# Tuning a minibinder against TorD

The starting design is a 72-residue minibinder that lays a short strand and two helices against the molecular chaperone TorD from Endozoicomonas.

Target sequence: MADFQFSCQLLYQCLHQSPDAGFLEQLKQLAEHGQDGVPENDIDKGLALIAQGLQSLNEATVKHIKADYAELFVGPAELKAAPWASVYLTEEQTLCGEPTLAVKQFYRECGVEIDTGTREPEDHLGLMFAFMAERLAKMVETETDSACLDTQRAVLKDFLSEHVLTWAPHFLDILYDNAQTDVYRGISLLAKGSLEQLATLTEAEFRIARLYR

Starting binder: SEEVQRIGRPNNNRLFKIFAVYLQYLEYKKRGGDEEKAERLKKRLLLLYLSPLSEEEVDEELRRIEEALKEG

Folding the sequences together gives this model.
């Protein structure tokens, strides 16, 4: 449970924030230690790609990775991998659609508010990982209270089934295909493998939804 | 609880401190450290990021974890 919480926190940072040299150095060290065995799942494969993408970490590679982040998730050009549920789940392919409102309501019902210091759509996958990290931390803190643990597991199951697994695997395939660095290719597999393991942990469903992108 | 929890503000300084100790934890495991002790220390370490502790309290806890990892 603590490993899943840490992975979700790491994926929040990877998807929601432009990396700097300090973060990339720590990510390199983590990925290299994660390579002690044969890659058996998407998490292991993701860490191997991240380590490969960070072999020669210097000012030029940091700049290249930051540019990849910007082109994928920020702009100013059209985003190569838009990280919001509403883009995939609405015919209009716009921000702040019904999926965004549903996710905001889900957070509110859990007593959670997204506060990044700016107004932004709350259905960003990185923010969804931040929410899941917070829920997982509560599960670890209350692991001796089976009723509380079962409640939090059910919350994670519903969140994953209703708001994440309908679109995020497809987004992560797009991320993989459009990334220019093995860092972001590796992050896509790390996220995909983490979602697969979280779905197993919570018995969440990969519900079929119509995707418009 | 009825209190609202706010998320979405990264704490990169705390994250980097936790990463540094996490690498020491990985070395502890590689040299055949006690598995039960390793799991307890990993849990204590990874929960610090979202904890309500002050940065001084986090620093103190990190020092305690580092000392425990060196004892193995």
């Amino acid at each position: 449970m603590a490993d899943f919480q840490f992975s979700c926190q790491l994926l929040y940072q990877c998807l929601h924030q432009s990396p700097d040299a300090g973060f990339l150095e720590q990510l390199k060290q983590l990925a290299e230690h994660g390579q002690d065995g044969v890659p058996e799942n998407d998490i292991d494969k993701g860490l191997a790609l991240i380590a490969q993408g960070l072999q020669s970490l210097n000012e030029a590679t940091v700049k290249h990775i930051k540019a990849d982040y910007a082109e994928l998730f920020v702009g100013p050009a059209e985003l190569k991998a838009a990280p919001w549920a509403s883009v995939y789940l609405t015919e209009e392919q716009t921000l702040c659609g019904e999926p965004t409102l549903a996710v905001k309501q889900f957070y509110r019902e859990c007593g959670v508010e997204i506060d990044t210091g700016t107004r932004e759509p709350e259905d960003h996958l990185g923010l969804m990982f931040a929410f899941m990290a917070e829920r997982l931390a509560k599960m670890v803190e209350t692991e001796t209270d089976s009723a509380c643990l079962d409640t939090q597991r059910a919350v994670l199951k519903d969140f994953l089934s209703e708001h994440v697994l309908t679109w995020a695997p497809h987004f992560l395939d797009i991320l993989y295909d459009n990334a220019q660095t093995d860092v972001y290719r590796g992050i896509s597999l790390l996220a995909k493998g983490s979602l697969e393991q979280l779905a197993t942990l919570t018995e969440a469903e990969f519900r079929i939804a119509r995707l418009y992108r | 609880s009825e209190e609202v929890q706010r998320i979405g503000r990264p704490n990169n300084n705390r994250l980097f401190k936790i990463f540094a100790v996490y690498l020491q934890y990985l070395e502890y495991k590689k040299r055949g450290g006690d598995e039960e002790k390793a799991e307890r220390l990993k849990k204590r370490l990874l929960l610090l990021y979202l904890s309500p502790l002050s940065e001084e309290e986090v620093d103190e806890e990190l020092r305690r974890i580092e000392e425990a990892l060196k004892e193995g």

The binder's strand pairs with the backbone of TorD's G111, E113 and D115, tucking binder I7 into a mostly hydrophobic pocket. The first helix rests F19 against TorD's F6 and F23, while the second adds leucines and two salt bridges.

Each candidate mutates the baseline, the best design so far. All structures and binding effects here are computed estimates that only experiments could confirm.

1. What do I7K and K30Y do to the binder? The candidate scores far below the baseline. Binder I7 had nestled among TorD's V112, I114, A130 and F131, and binder K30 had paired with TorD's D36. No reliable pose emerges, so the cost of burying a charge in that pocket is only a plausible explanation.

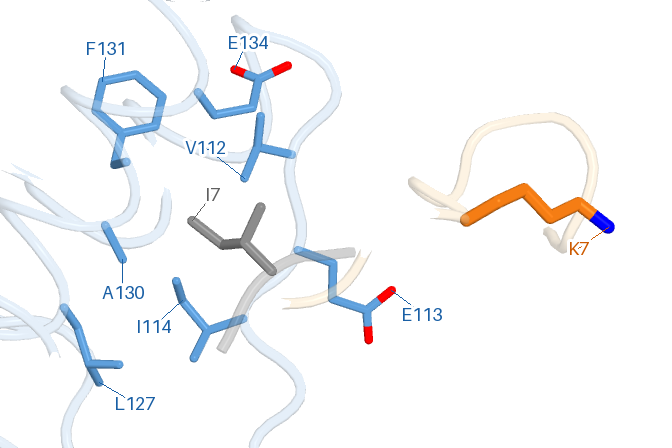
I7K overlaid on the baseline pose, with the old side chain gray, the new one orange and TorD residues, including V112, I114 and F131, blue. Throughout, dashed lines are the polar contacts of just the one model drawn; the description keeps to bonds found in a majority of the models.

2. How about I7D with F19Y? This pair is predicted to bind more weakly. Again the binder cannot be placed with confidence. Both mutations add polarity where hydrophobic side chains had met the target, so either could be responsible.

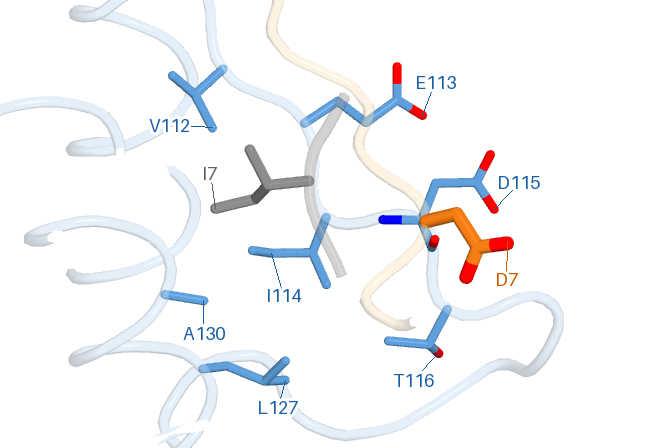
I7D overlaid on the baseline pose, near TorD's V112, I114 and A130.

3. Do F16L and Y22F make a difference? They are predicted to be harmless but no help, so the baseline stays. Binder residue 16 shifts from TorD's G22 and F23 to its Q26. Binder residue 22 still meets TorD's L30, suggesting that this contact needs no hydroxyl.

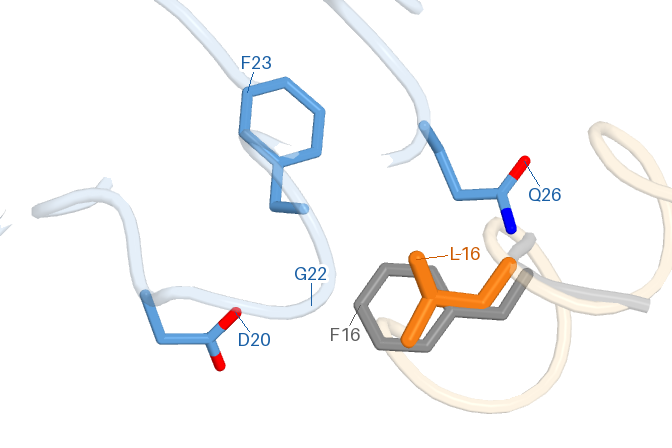
F16L beside TorD's G22, F23 and Q26.

4. What comes of E3D and L47V? The candidate scores about level with the baseline and is set aside. Binder residue 3 only grazes TorD's G111 in either form. The shorter valine keeps TorD's V140 but loses its A137 and E141, apparently at little cost.

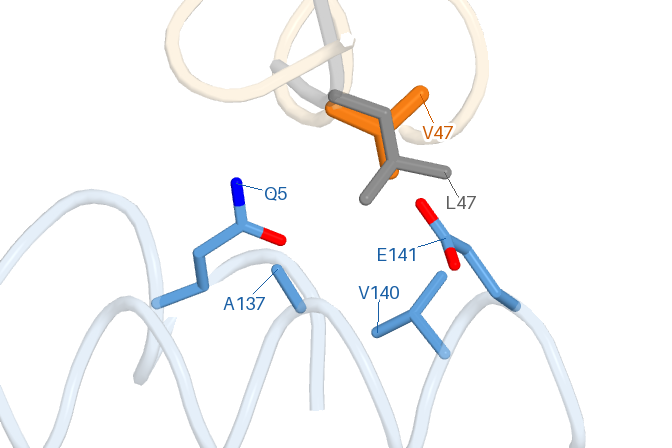
L47V beside TorD's A137, V140 and E141.

5. How does the binder fare with R9N and K30L? It becomes a poorer predicted binder. The salt bridges to TorD's D115 and D36 both disappear, along with a hydrogen bond to the D115 backbone. The replacements hardly reach the target, so those losses probably go uncompensated.

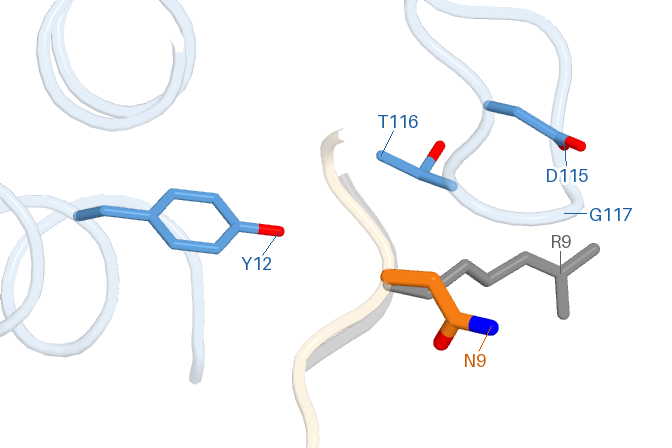
R9N near TorD's Y12, D115 and T116.

6. What if K30T is paired with L46P? The combination is predicted to be harmful. The bridge to TorD's D36 goes, and binder residue 46 moves from TorD's A2 and F6 to its A137 and V140. Proline lacks the backbone hydrogen that helices rely on, so it may distort the second helix.

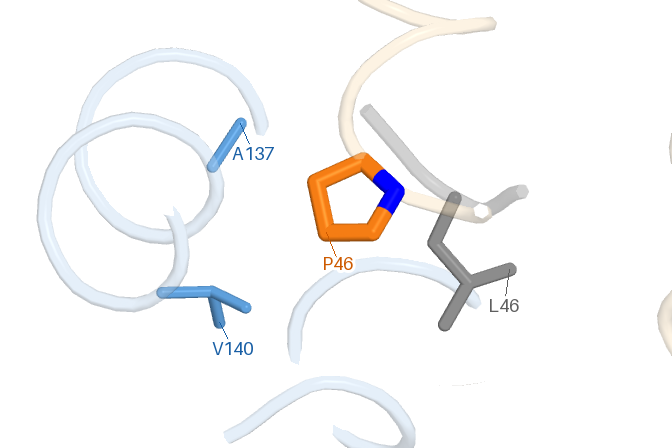
L46P near TorD's A137 and V140, with the old binder overlaid on the new pose.

7. Where do I7M and L50Q leave the design? It scores below the baseline. Methionine preserves the strand pairing and most pocket contacts, whereas glutamine gives up leucine's packing against TorD's A133. That makes binder position 50 a reasonable suspect, though neither mutation is tested alone.

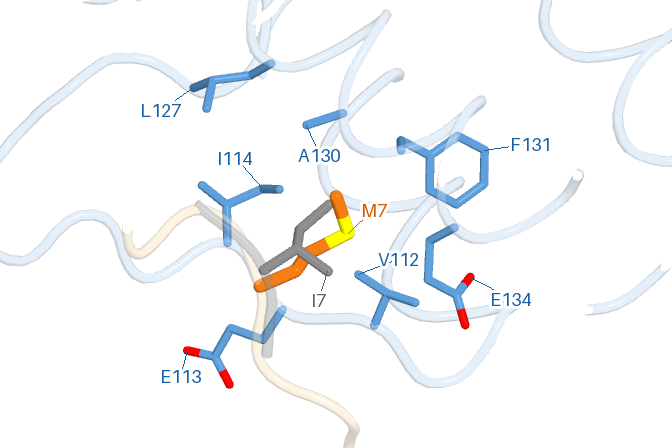
I7M among TorD's V112, I114, A130 and F131.

8. What happens with Q5R and F16R? The candidate is predicted to bind more tightly and becomes the baseline. Binder R5 keeps the strand pairing and adds a salt bridge to TorD's E134, although the target's positive R135 and K138 lie close. Binder R16 trades packing on TorD's G22 and F23 for a salt bridge to its D20 and contact with its Q26. Either new charge pair could contribute.

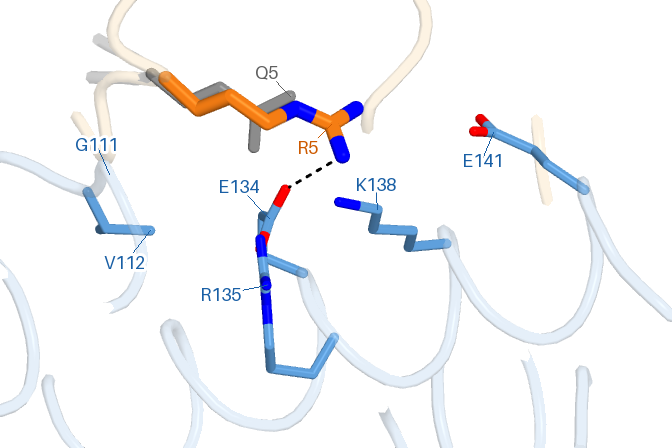
Q5R near TorD's E134, R135 and K138.

9. How do L23P and L50H compare with this baseline? They make a poorer predicted binder. Binder residue 23 switches from TorD's Q29 to its H33, while the new histidine keeps leucine's partners and adds TorD's A137. These contacts do not explain the drop, but proline may strain the first helix.

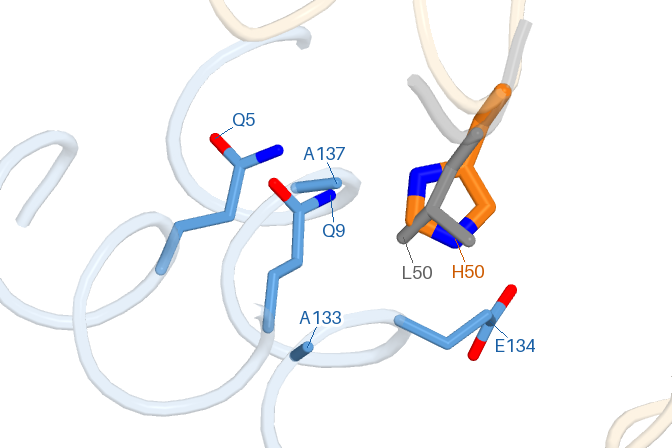
L50H beside TorD's A133, E134 and A137.

10. What is the effect of R5D and L26Y? The design is predicted to bind more weakly. Binder D5 forms salt bridges with TorD's R135 and K138 but sits against its negative E134, and binder residue 26 stays on TorD's H33. Repulsion may outweigh the new bridges, or the bulkier tyrosine may fit less well.

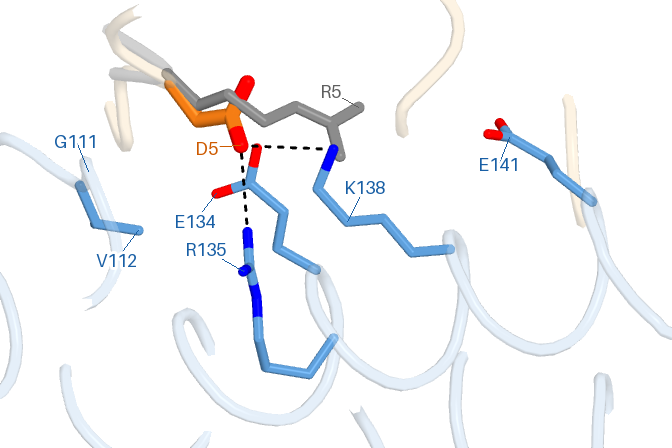
R5D near TorD's E134, R135 and K138.

11. And F19E together with K43L? This candidate scores far below the baseline. Binder F19 had packed against TorD's L10, Q26 and L30, and glutamate now puts a charge beside the target's oily F6 and L30, which is probably costly. K43L also removes a salt bridge to TorD's E143.

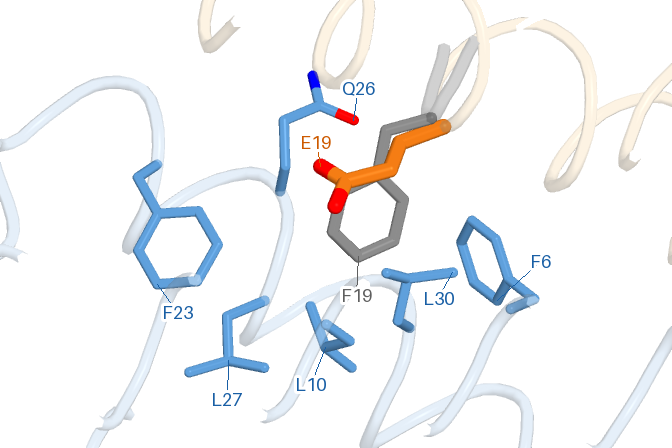
F19E among TorD's F6, L10, F23 and L30.

12. Do P10H and Y49N change the picture? Predicted binding is about the same, and neither is kept. Binder H10 loses proline's hold on TorD's Y12, Q13 and Q17, while binder N49 still meets TorD's Q9. New contacts, including a backbone hydrogen bond between binder R9 and TorD's D115, may compensate.

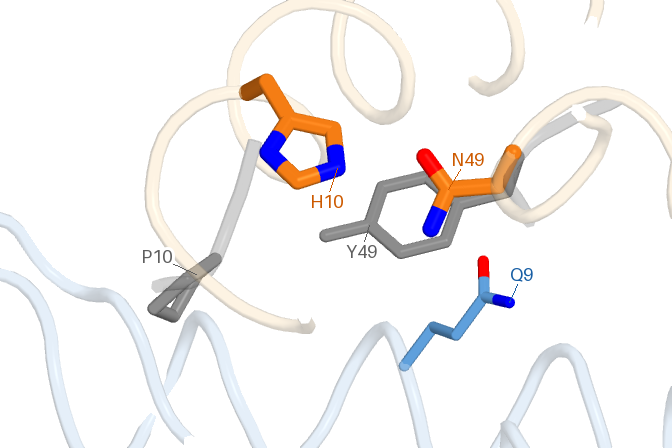
P10H and Y49N with TorD's Q9, the old binder overlaid on the new pose.

13. What do R5T and L46V bring? Together they are predicted to be helpful, and both carry forward. Binder T5 keeps the strand pairing, shedding both the bridge to TorD's E134 and the repulsion from its R135 and K138. Threonine's branched side chain also tends to suit strands. Binder V46 leaves TorD's F6, keeps its A2 and gains a backbone hydrogen bond to its Q5. The benefit could come from either site.

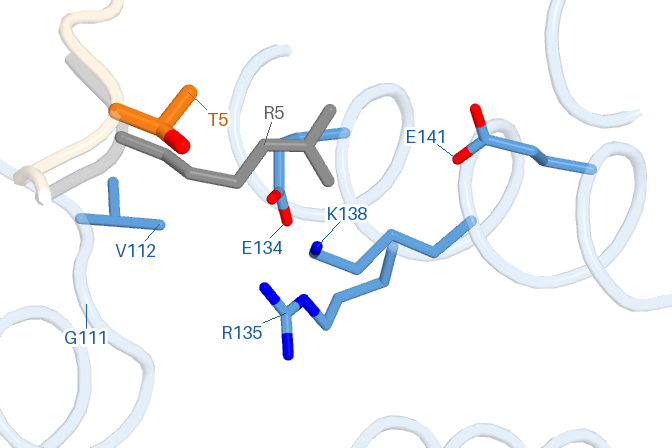
R5T near TorD's G111, E134, R135 and K138.

14. How do I7F and K30D turn out? They score roughly even with the baseline, which stays. Phenylalanine fills the same pocket and reaches TorD's F131, but loses isoleucine's backbone hydrogen bonds. Binder D30 hydrogen-bonds to TorD's H33, which lysine had leaned on. The pocket seems to tolerate a ring, and binder position 30 seems not to require a positive charge.

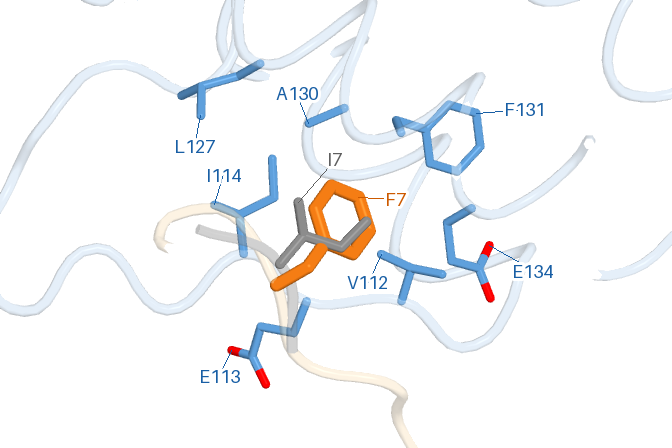
I7F among TorD's V112, I114, A130 and F131.

15. What about L15N with K43S? The candidate scores above the baseline and replaces it. Binder L15 had packed on TorD's Q9, Y12 and Q13, and binder K43 had bridged to its E143, yet both replacements only brush the target. Those losses do not explain the gain. Adjustments elsewhere might, as binder I7 regains TorD's F131 and binder G8 recovers a hydrogen bond to TorD's Y12.

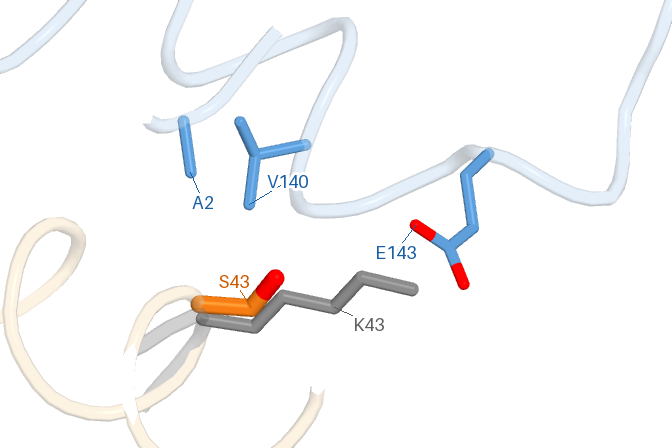
K43S near TorD's A2, V140 and E143.

That last candidate is the best overall. It carries Q5T, L15N, F16R, K43S and L46V, has a confidently modelled interface, and scores far above the starting design.

Final binder: SEEVTRIGRPNNNRNRKIFAVYLQYLEYKKRGGDEEKAERLKSRLVLLYLSPLSEEEVDEELRRIEEALKEG

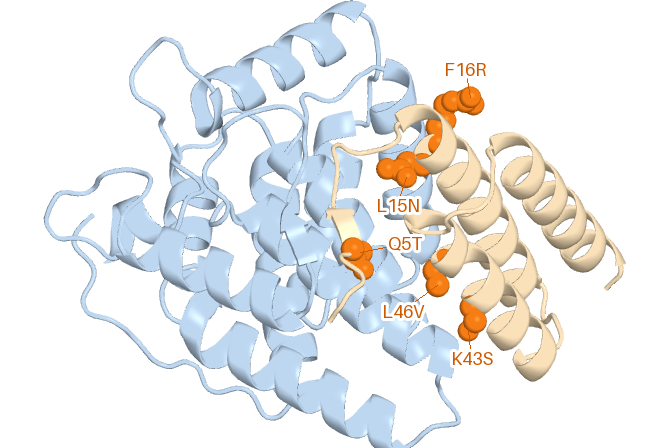
The final complex, with TorD pale blue, the binder pale orange and the side chains that differ from the start as orange spheres.

The predictions favor a binder with two hydrophobic anchors. Isoleucine at position 7 sits among TorD's V112, I114, A130 and F131, where phenylalanine also appears tolerable. Phenylalanine at position 19 lies against TorD's F6, L10, F23, L27 and L30. Binder positions 5 and 7 also pair with the target's backbone, and the best design uses neutral threonine at 5, beside TorD's mixed charges.

Around these anchors, the favored binder has arginines at 9 and 16, a K42 salt bridge to TorD's D3, and aliphatic side chains at 23, 26, 46, 47 and 50. Small polar residues suffice at binder positions 15 and 43, so not every contact needs preserving. Because the mutations come in pairs, the warnings remain inferences: the predictions argue against charge at either anchor, polar replacements for binder L50, and proline at helical positions 23 and 46.